# Fitting a helical minibinder to a positively charged surface

How does a small protein grip a surface crowded with arginine and lysine? Their charged tips are comfortable in water, so a binder must offer them good partners while finding nonpolar surface to bury. That is the problem posed by this site on a DUF6471 domain-containing protein from Betaproteobacteria.

Target sequence: MTTPINWNREARRLLKGELARREIGYKALSRALERFGIDEDPKVLSTKINRGTFSFAFFLQCMRALDIDTVRVRDE

Starting minibinder, 82 residues: SPRMTKKEVKKELKRLRKSVKELKESEDPSYKEAEDVENRLNDFIEAFADADISDEDFEDFFDEFDDLQQKVDDILEELENQ

In silico complex, binder last:
């Protein structure tokens, strides 16, 4: 039997990867989200993201706030 | 459920740190052993989110958690690629 994929780990890796490439910390992400009326404390962001259970809507909010228009879900 | 205190956070992080060190020092860690540590890290962050601690302590403890989670994620990714 193959090992089941841990989708929460995949989700947190994807979002954290985009943050890391842009050198964006959770305080900076919190400020970017404020532009869209999304008021989330950096501590809440850090724990929500690192659990990997965030909604797709939240992911889209982060992508829009960081001006990211494409995301590669599998590395080549 | 009661919020984690500073003492409880420190105690659990110490246990996690030890477990991650043992994984890293193992010549041949099993996927199940690494996955069990990952599950404990997931349990920790669930409880930690509303811990009864100062913002400064939260940031320091979170940085340690993040480092430990990254190490375990790296181990699991390597094991999955074998």
């Amino acid at each position: 039997m193959t090992t089941p994929i841990n989708w929460n780990r995949e989700a947190r890796r994807l979002l954290k990867g985009e943050l890391a490439r842009r050198e964006i910390g959770y305080k900076a992400l919190s400020r970017a989200l404020e532009r869209f009326g999304i008021d989330e404390d950096p501590k809440v962001l850090s724990t929500k993201i690192n659990r990997g259970t965030f909604s797709f809507a939240f992911f889209l909010q982060c992508m829009r706030a960081l001006d990211i228009d494409t995301v590669r879900v599998r590395d080549e | 459920s009661p919020r984690m205190t500073k003492k409880e956070v420190k105690k659990e992080l110490k246990r996690l740190r030890k477990s991650v060190k043992e994984l890293k020092e193992s010549e041949d860690p099993s996927y199940k052993e690494a996955e069990d540590v990952e599950n404990r890290l997931n349990d920790f962050i669930e409880a930690f989110a509303d811990a009864d601690i100062s913002d400064e302590d939260f940031e320091d403890f979170f940085d340690e958690f993040d480092d430990l989670q990254q190490k375990v994620d790296d181990i699991l990714e390597e094991l999955e690629n074998q």

The binder faces the target with its second and third helices. Each design alters the template, meaning the best sequence so far. All structures and binding effects here are computed rather than measured, and may be mistaken.

## 1. What does F62→L do?

Result: The predicted effect is neutral, and the template stays. In helix 3, leucine keeps phenylalanine's contacts with target Y26 and S46 but misses N50. Binder I45 now reaches that asparagine, which may compensate.

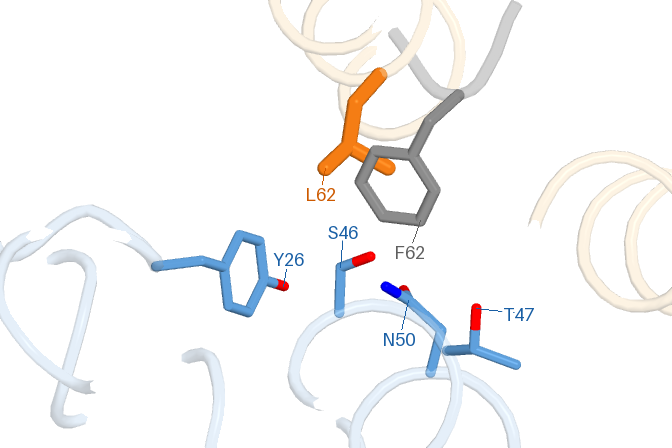
F62→L beside target Y26, S46, T47 and N50, with the old side chain gray, the new one orange and target residues blue. Only one of the repeated predictions is pictured each time, with dashes for its possible hydrogen bonds; only those that persist from model to model count as bonds in the text.

## 2. How do E38→Y and F65→Y fare together?

Result: The pair underperforms in silico and is dropped. Binder E38 hydrogen-bonds to target N6 and pairs with R9 and R12, while binder F65 rests against target N50. The variant cannot be placed reliably. Losing the acid is a plausible cause, but neither substitution is tested alone.

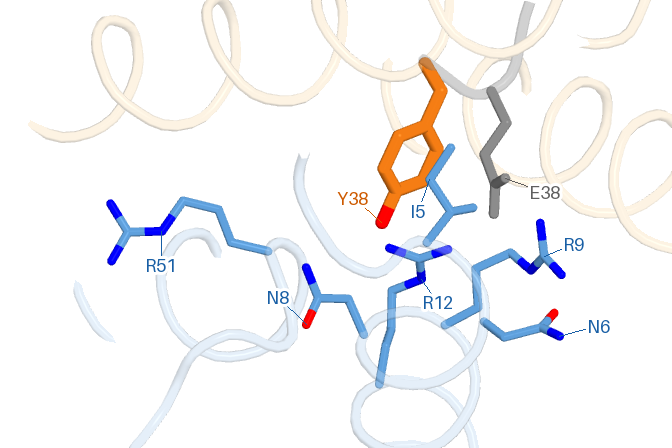
E38→Y among target residues including N6, R9 and R12.

## 3. What follows from E77→Q and E80→K?

Result: The modelled interface holds level, so the template stands. Position 77 remains marginal, while position 80 trades a salt bridge to target R9 for one to target E10. This end of helix 3 apparently accommodates either charge.

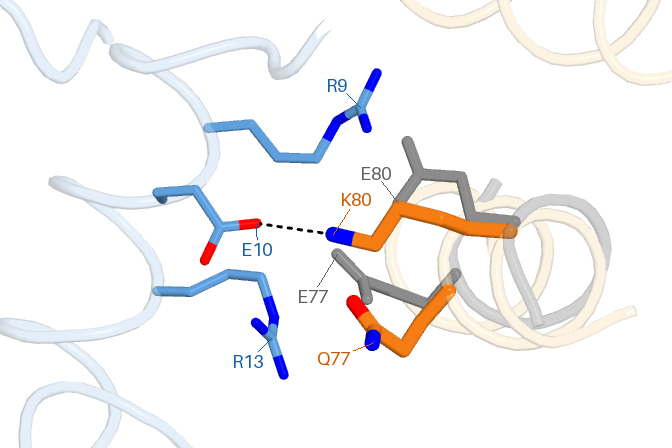
E77→Q and E80→K near target R9, E10 and R13.

## 4. What happens with I45→L?

Result: This design outperforms the template in silico and replaces it. From helix 2, isoleucine touches target T47 and R51; leucine keeps both and adds N50. Moving the branch farther from the backbone seems to fit this patch better.

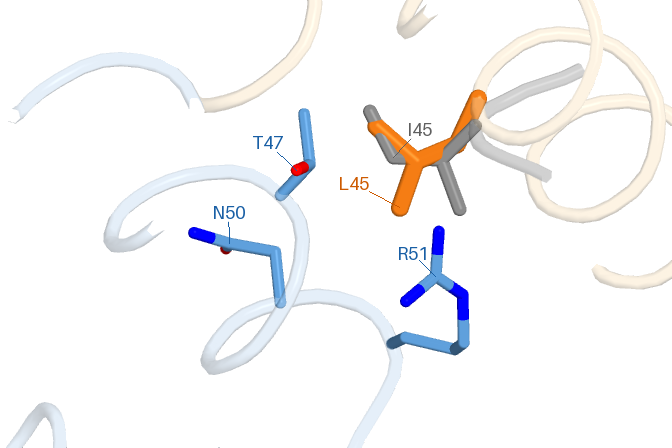
I45→L with target T47, N50 and R51.

## 5. How does L76→A fare?

Result: Predicted performance is about the same, and leucine stays. Alanine only grazes target R9, which leucine lies against, while binder Y31 gains a hydrogen bond to that arginine. Bulk at this helix 3 position appears dispensable.

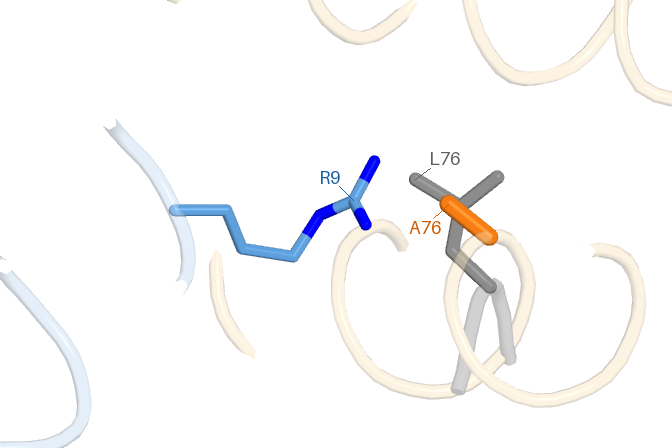
L76→A next to target R9.

## 6. What does D55→S do?

Result: The modelled interface deteriorates sharply, so aspartate remains. Early in helix 3, it forms a salt bridge with target K43. With uncharged serine, no dependable binding arrangement emerges, suggesting that this charge pair anchors the helix.

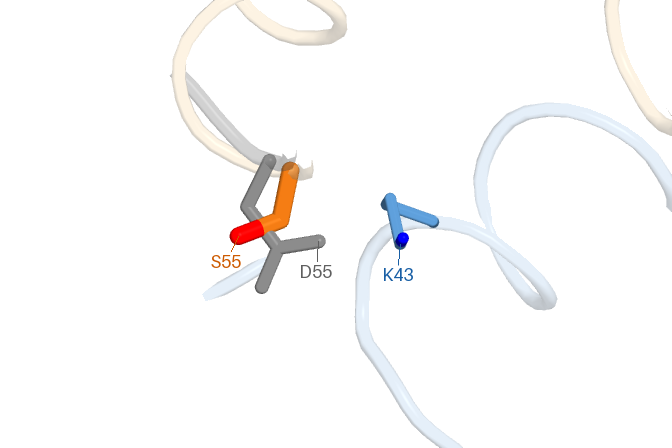
D55→S near target K43, with the variant overlaid on the template's pose.

## 7. What comes of L76→P?

Result: The predicted effect is negative, and proline is discarded. It still touches target R9, but binder D73 and E80 lose their salt bridges to that residue. Proline lacks the backbone hydrogen that helices rely on and may distort this turn.

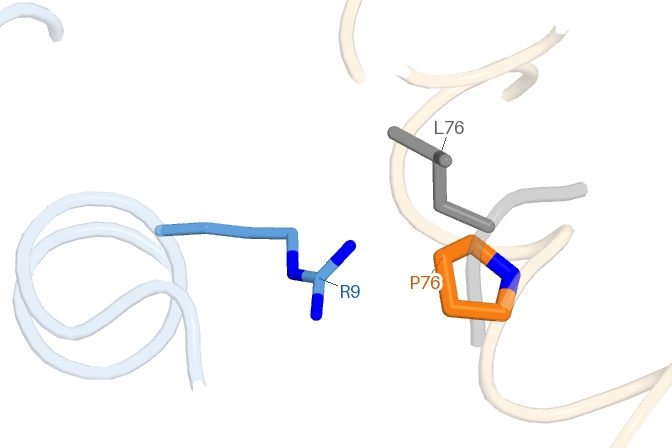
L76→P beside target R9.

## 8. How does the interface respond to D73→W?

Result: The design heavily underperforms in silico and is set aside. In helix 3, D73 lies against target R9 and R13 and forms salt bridges with R9 and R12. Tryptophan leaves the binder's placement uncertain, probably because a bulky neutral ring suits this arginine cluster poorly.

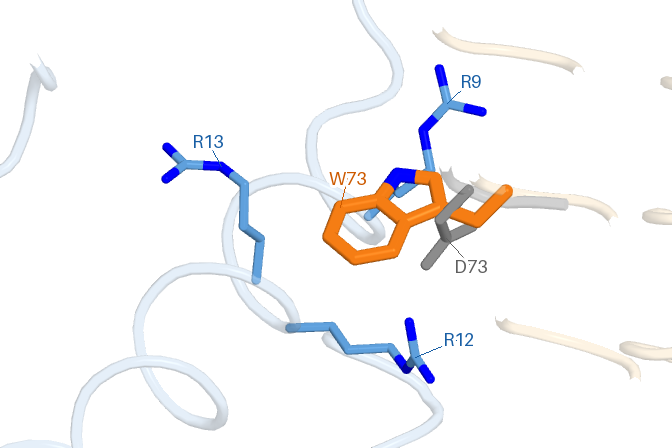
D73→W amid target R9, R12 and R13.

## 9. What happens with F65→Q?

Result: The predicted effect is strongly negative, so phenylalanine stays. It only brushes target N50 in the template, yet the glutamine variant has no trustworthy pose. That light contact hardly explains the loss; the ring may instead support the binder's own helix packing.

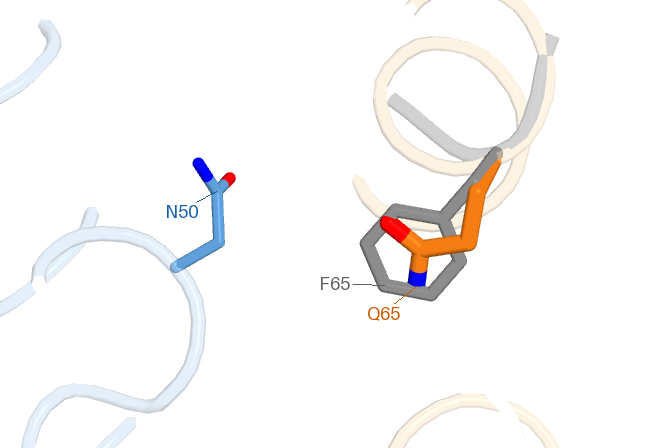
F65→Q near target N50, with the variant superimposed on the template's pose.

## 10. What do E46→D and A49→Y do together?

Result: The modelled interface deteriorates, and the pair is dropped. Both helix 2 positions keep their partners: D46 bridges to target R51, though without glutamate's additional packing, and Y49 meets target T47. Farther away, binder D73 loses its bridge to target R9. Neither substitution can be singled out.

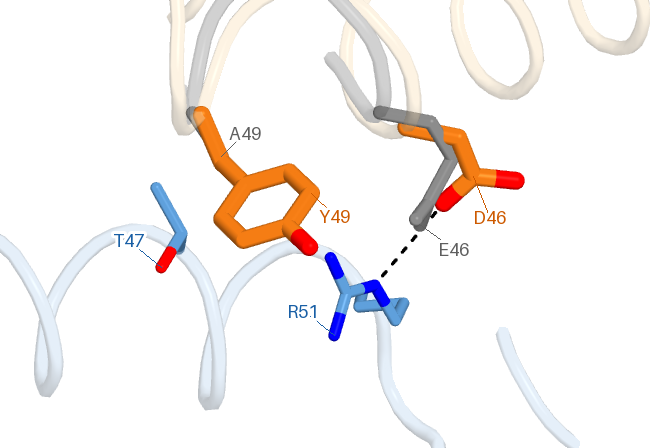
E46→D and A49→Y with target T47 and R51.

## 11. How do F58→W and Q70→D fare?

Result: The predicted effect is positive, and both helix 3 substitutions enter the template. Tryptophan lies against target K43, as phenylalanine does. Position 70 exchanges a glancing contact with target R13 for a salt bridge to K16, while binder L45 loses touch with target R51. The larger ring, the new charge or both could be responsible.

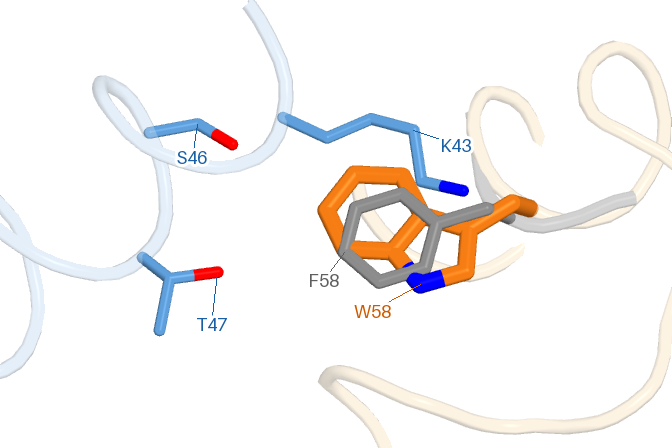
F58→W beside target K43, S46 and T47.

## 12. What does A49→Y do alone?

Result: It roughly ties with the template in silico and is not adopted. Alanine scarcely reaches target T47, whereas tyrosine contacts K43, V44 and T47 and adds a backbone hydrogen bond with K43. A larger footprint does not guarantee a better prediction.

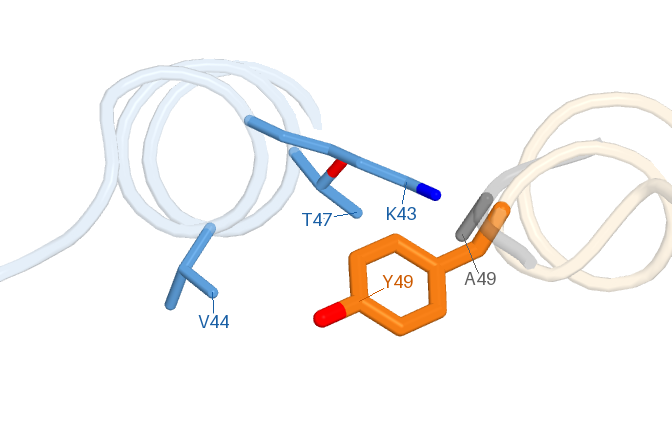
A49→Y near target K43, V44 and T47.

## 13. What follows from W58→Y and Q69→K?

Result: The combination underperforms in silico, leaving the template unchanged. The binder docks differently, with position 58 moving from target K43 to R12, N50 and R51. Binder Q69 lies along target R12 and hydrogen-bonds to K16 and the N50 backbone, but lysine finds no lasting partner. Repulsion from this basic patch may contribute.

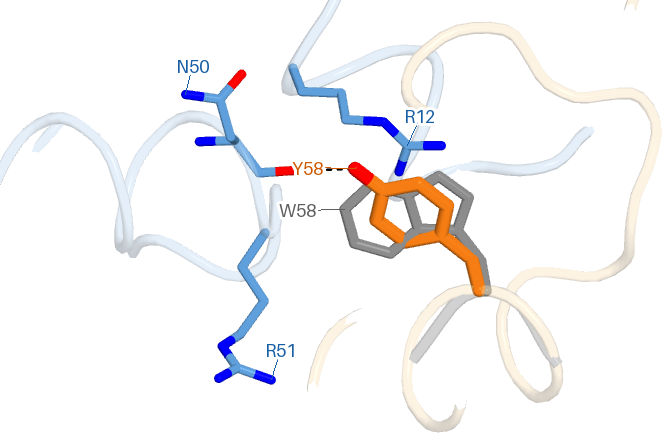
W58→Y with target R12, N50 and R51, the old binder overlaid on the new pose.

## 14. What does E46→D do alone?

Result: The modelled interface improves, and D46 joins the template. The shorter acid keeps the salt bridge to target R51, and binder L45 regains contact with that arginine, perhaps because aspartate holds it closer. Since A49→Y alone is neutral, the loss in design 10 may reflect the pairing or the older template.

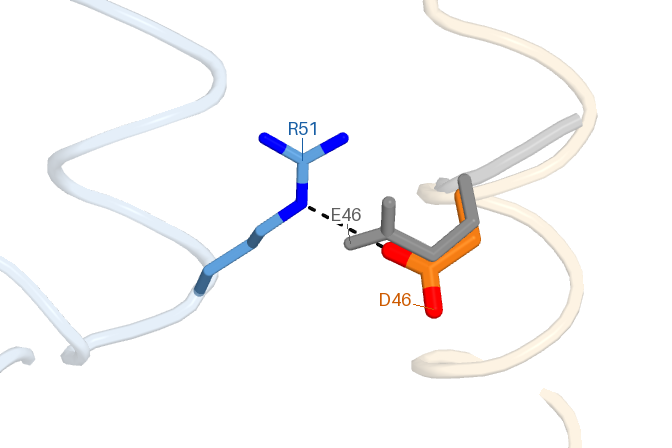
E46→D next to target R51.

## 15. What comes of Y31→L and Q69→M?

Result: The predicted effect is strongly negative, and neither is kept. In helix 2, L31 still touches target T3 but loses tyrosine's hydrogen bond to R9. Binder M69 stays against target R12 without glutamine's bonds to K16 and the N50 backbone. New salt bridges elsewhere do not rescue the design. The lost hydrogen bonds probably matter, though each position's share is unknown.

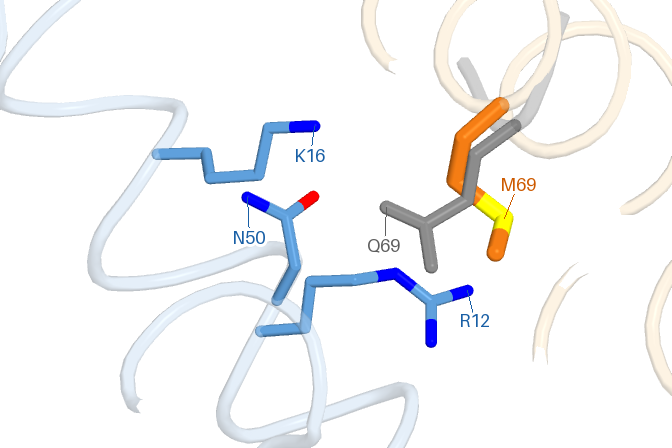
Q69→M among target R12, K16 and N50.

## 16. How does L76→F fare?

Result: Phenylalanine underperforms in silico, so leucine remains. Both side chains rest against target R9, and the contacts leave the difference unexplained.

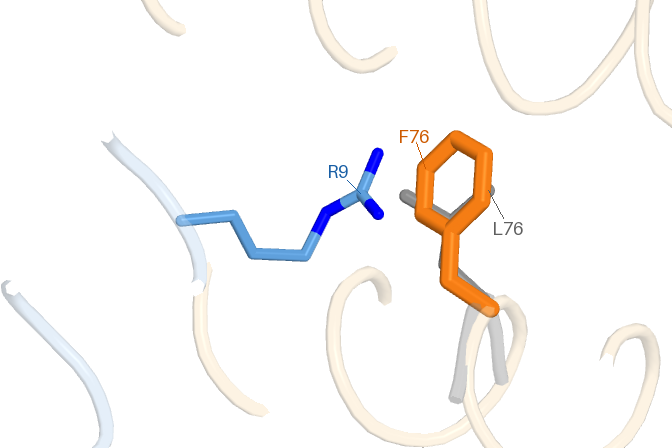
L76→F beside target R9.

## 17. What does F62→L do on the current template?

Result: The modelled interface deteriorates greatly, and F62 is retained. As in design 1, leucine keeps target Y26 and S46 but loses N50. This time, binder W58 also loses target T47, and binder D70 its bridge to target K16. Both residues arrived after design 1, suggesting that the revised interface depends more on the ring.

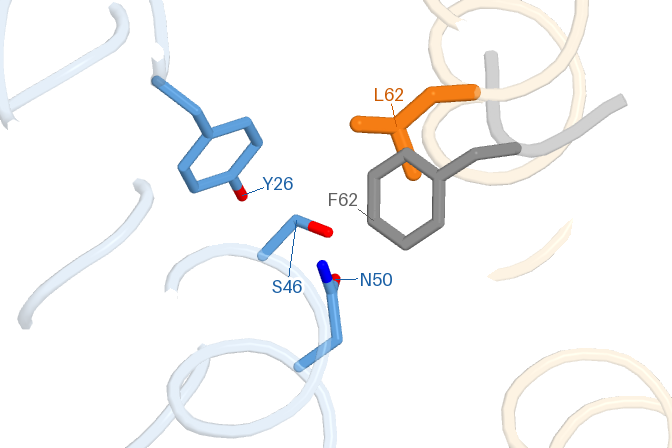
F62→L with target Y26, S46 and N50.

## What does this target want from a binder?

The best sequence is design 14, which carries I45→L, E46→D, F58→W and Q70→D and far outperforms the start in silico.

Final sequence: SPRMTKKEVKKELKRLRKSVKELKESEDPSYKEAEDVENRLNDFLDAFADADISDEDWEDFFDEFDDLQDKVDDILEELENQ

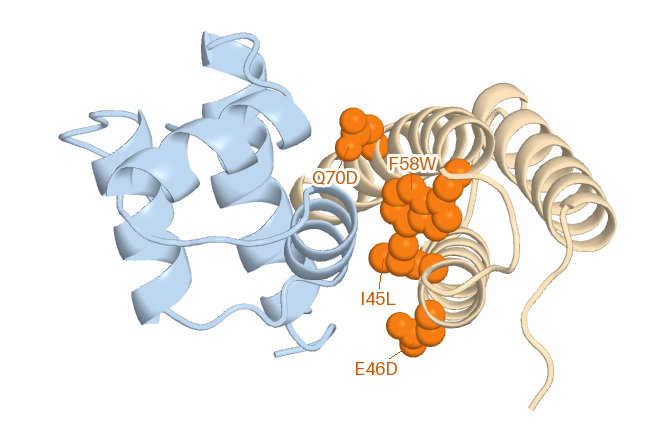
The final complex, with the target pale blue, the binder pale orange and side chains that differ from the start as orange spheres.

The predictions favor acids facing the target's basic residues. The clearest cases are binder D55 against target K43, binder D73 against target R9 and R12, and the short binder acid D46 against target R51. Binder E38 and D70 fit this pattern, though they are only changed in pairs.

Between the charges, the models prefer well-fitted nonpolar side chains: leucine at 45 against target T47, N50 and R51, and phenylalanine at 62 and 65 around N50. Paired substitutions also support tryptophan at 58 and hydrogen-bonding side chains at 31 and 69.

The predictions argue against neutralizing the anchoring acids, making position 65 polar, or placing proline or phenylalanine at 76, where alanine is tolerated. Positions 49, 77 and 80 look more forgiving, but as position 62 shows, tolerance on one template may not carry over to another.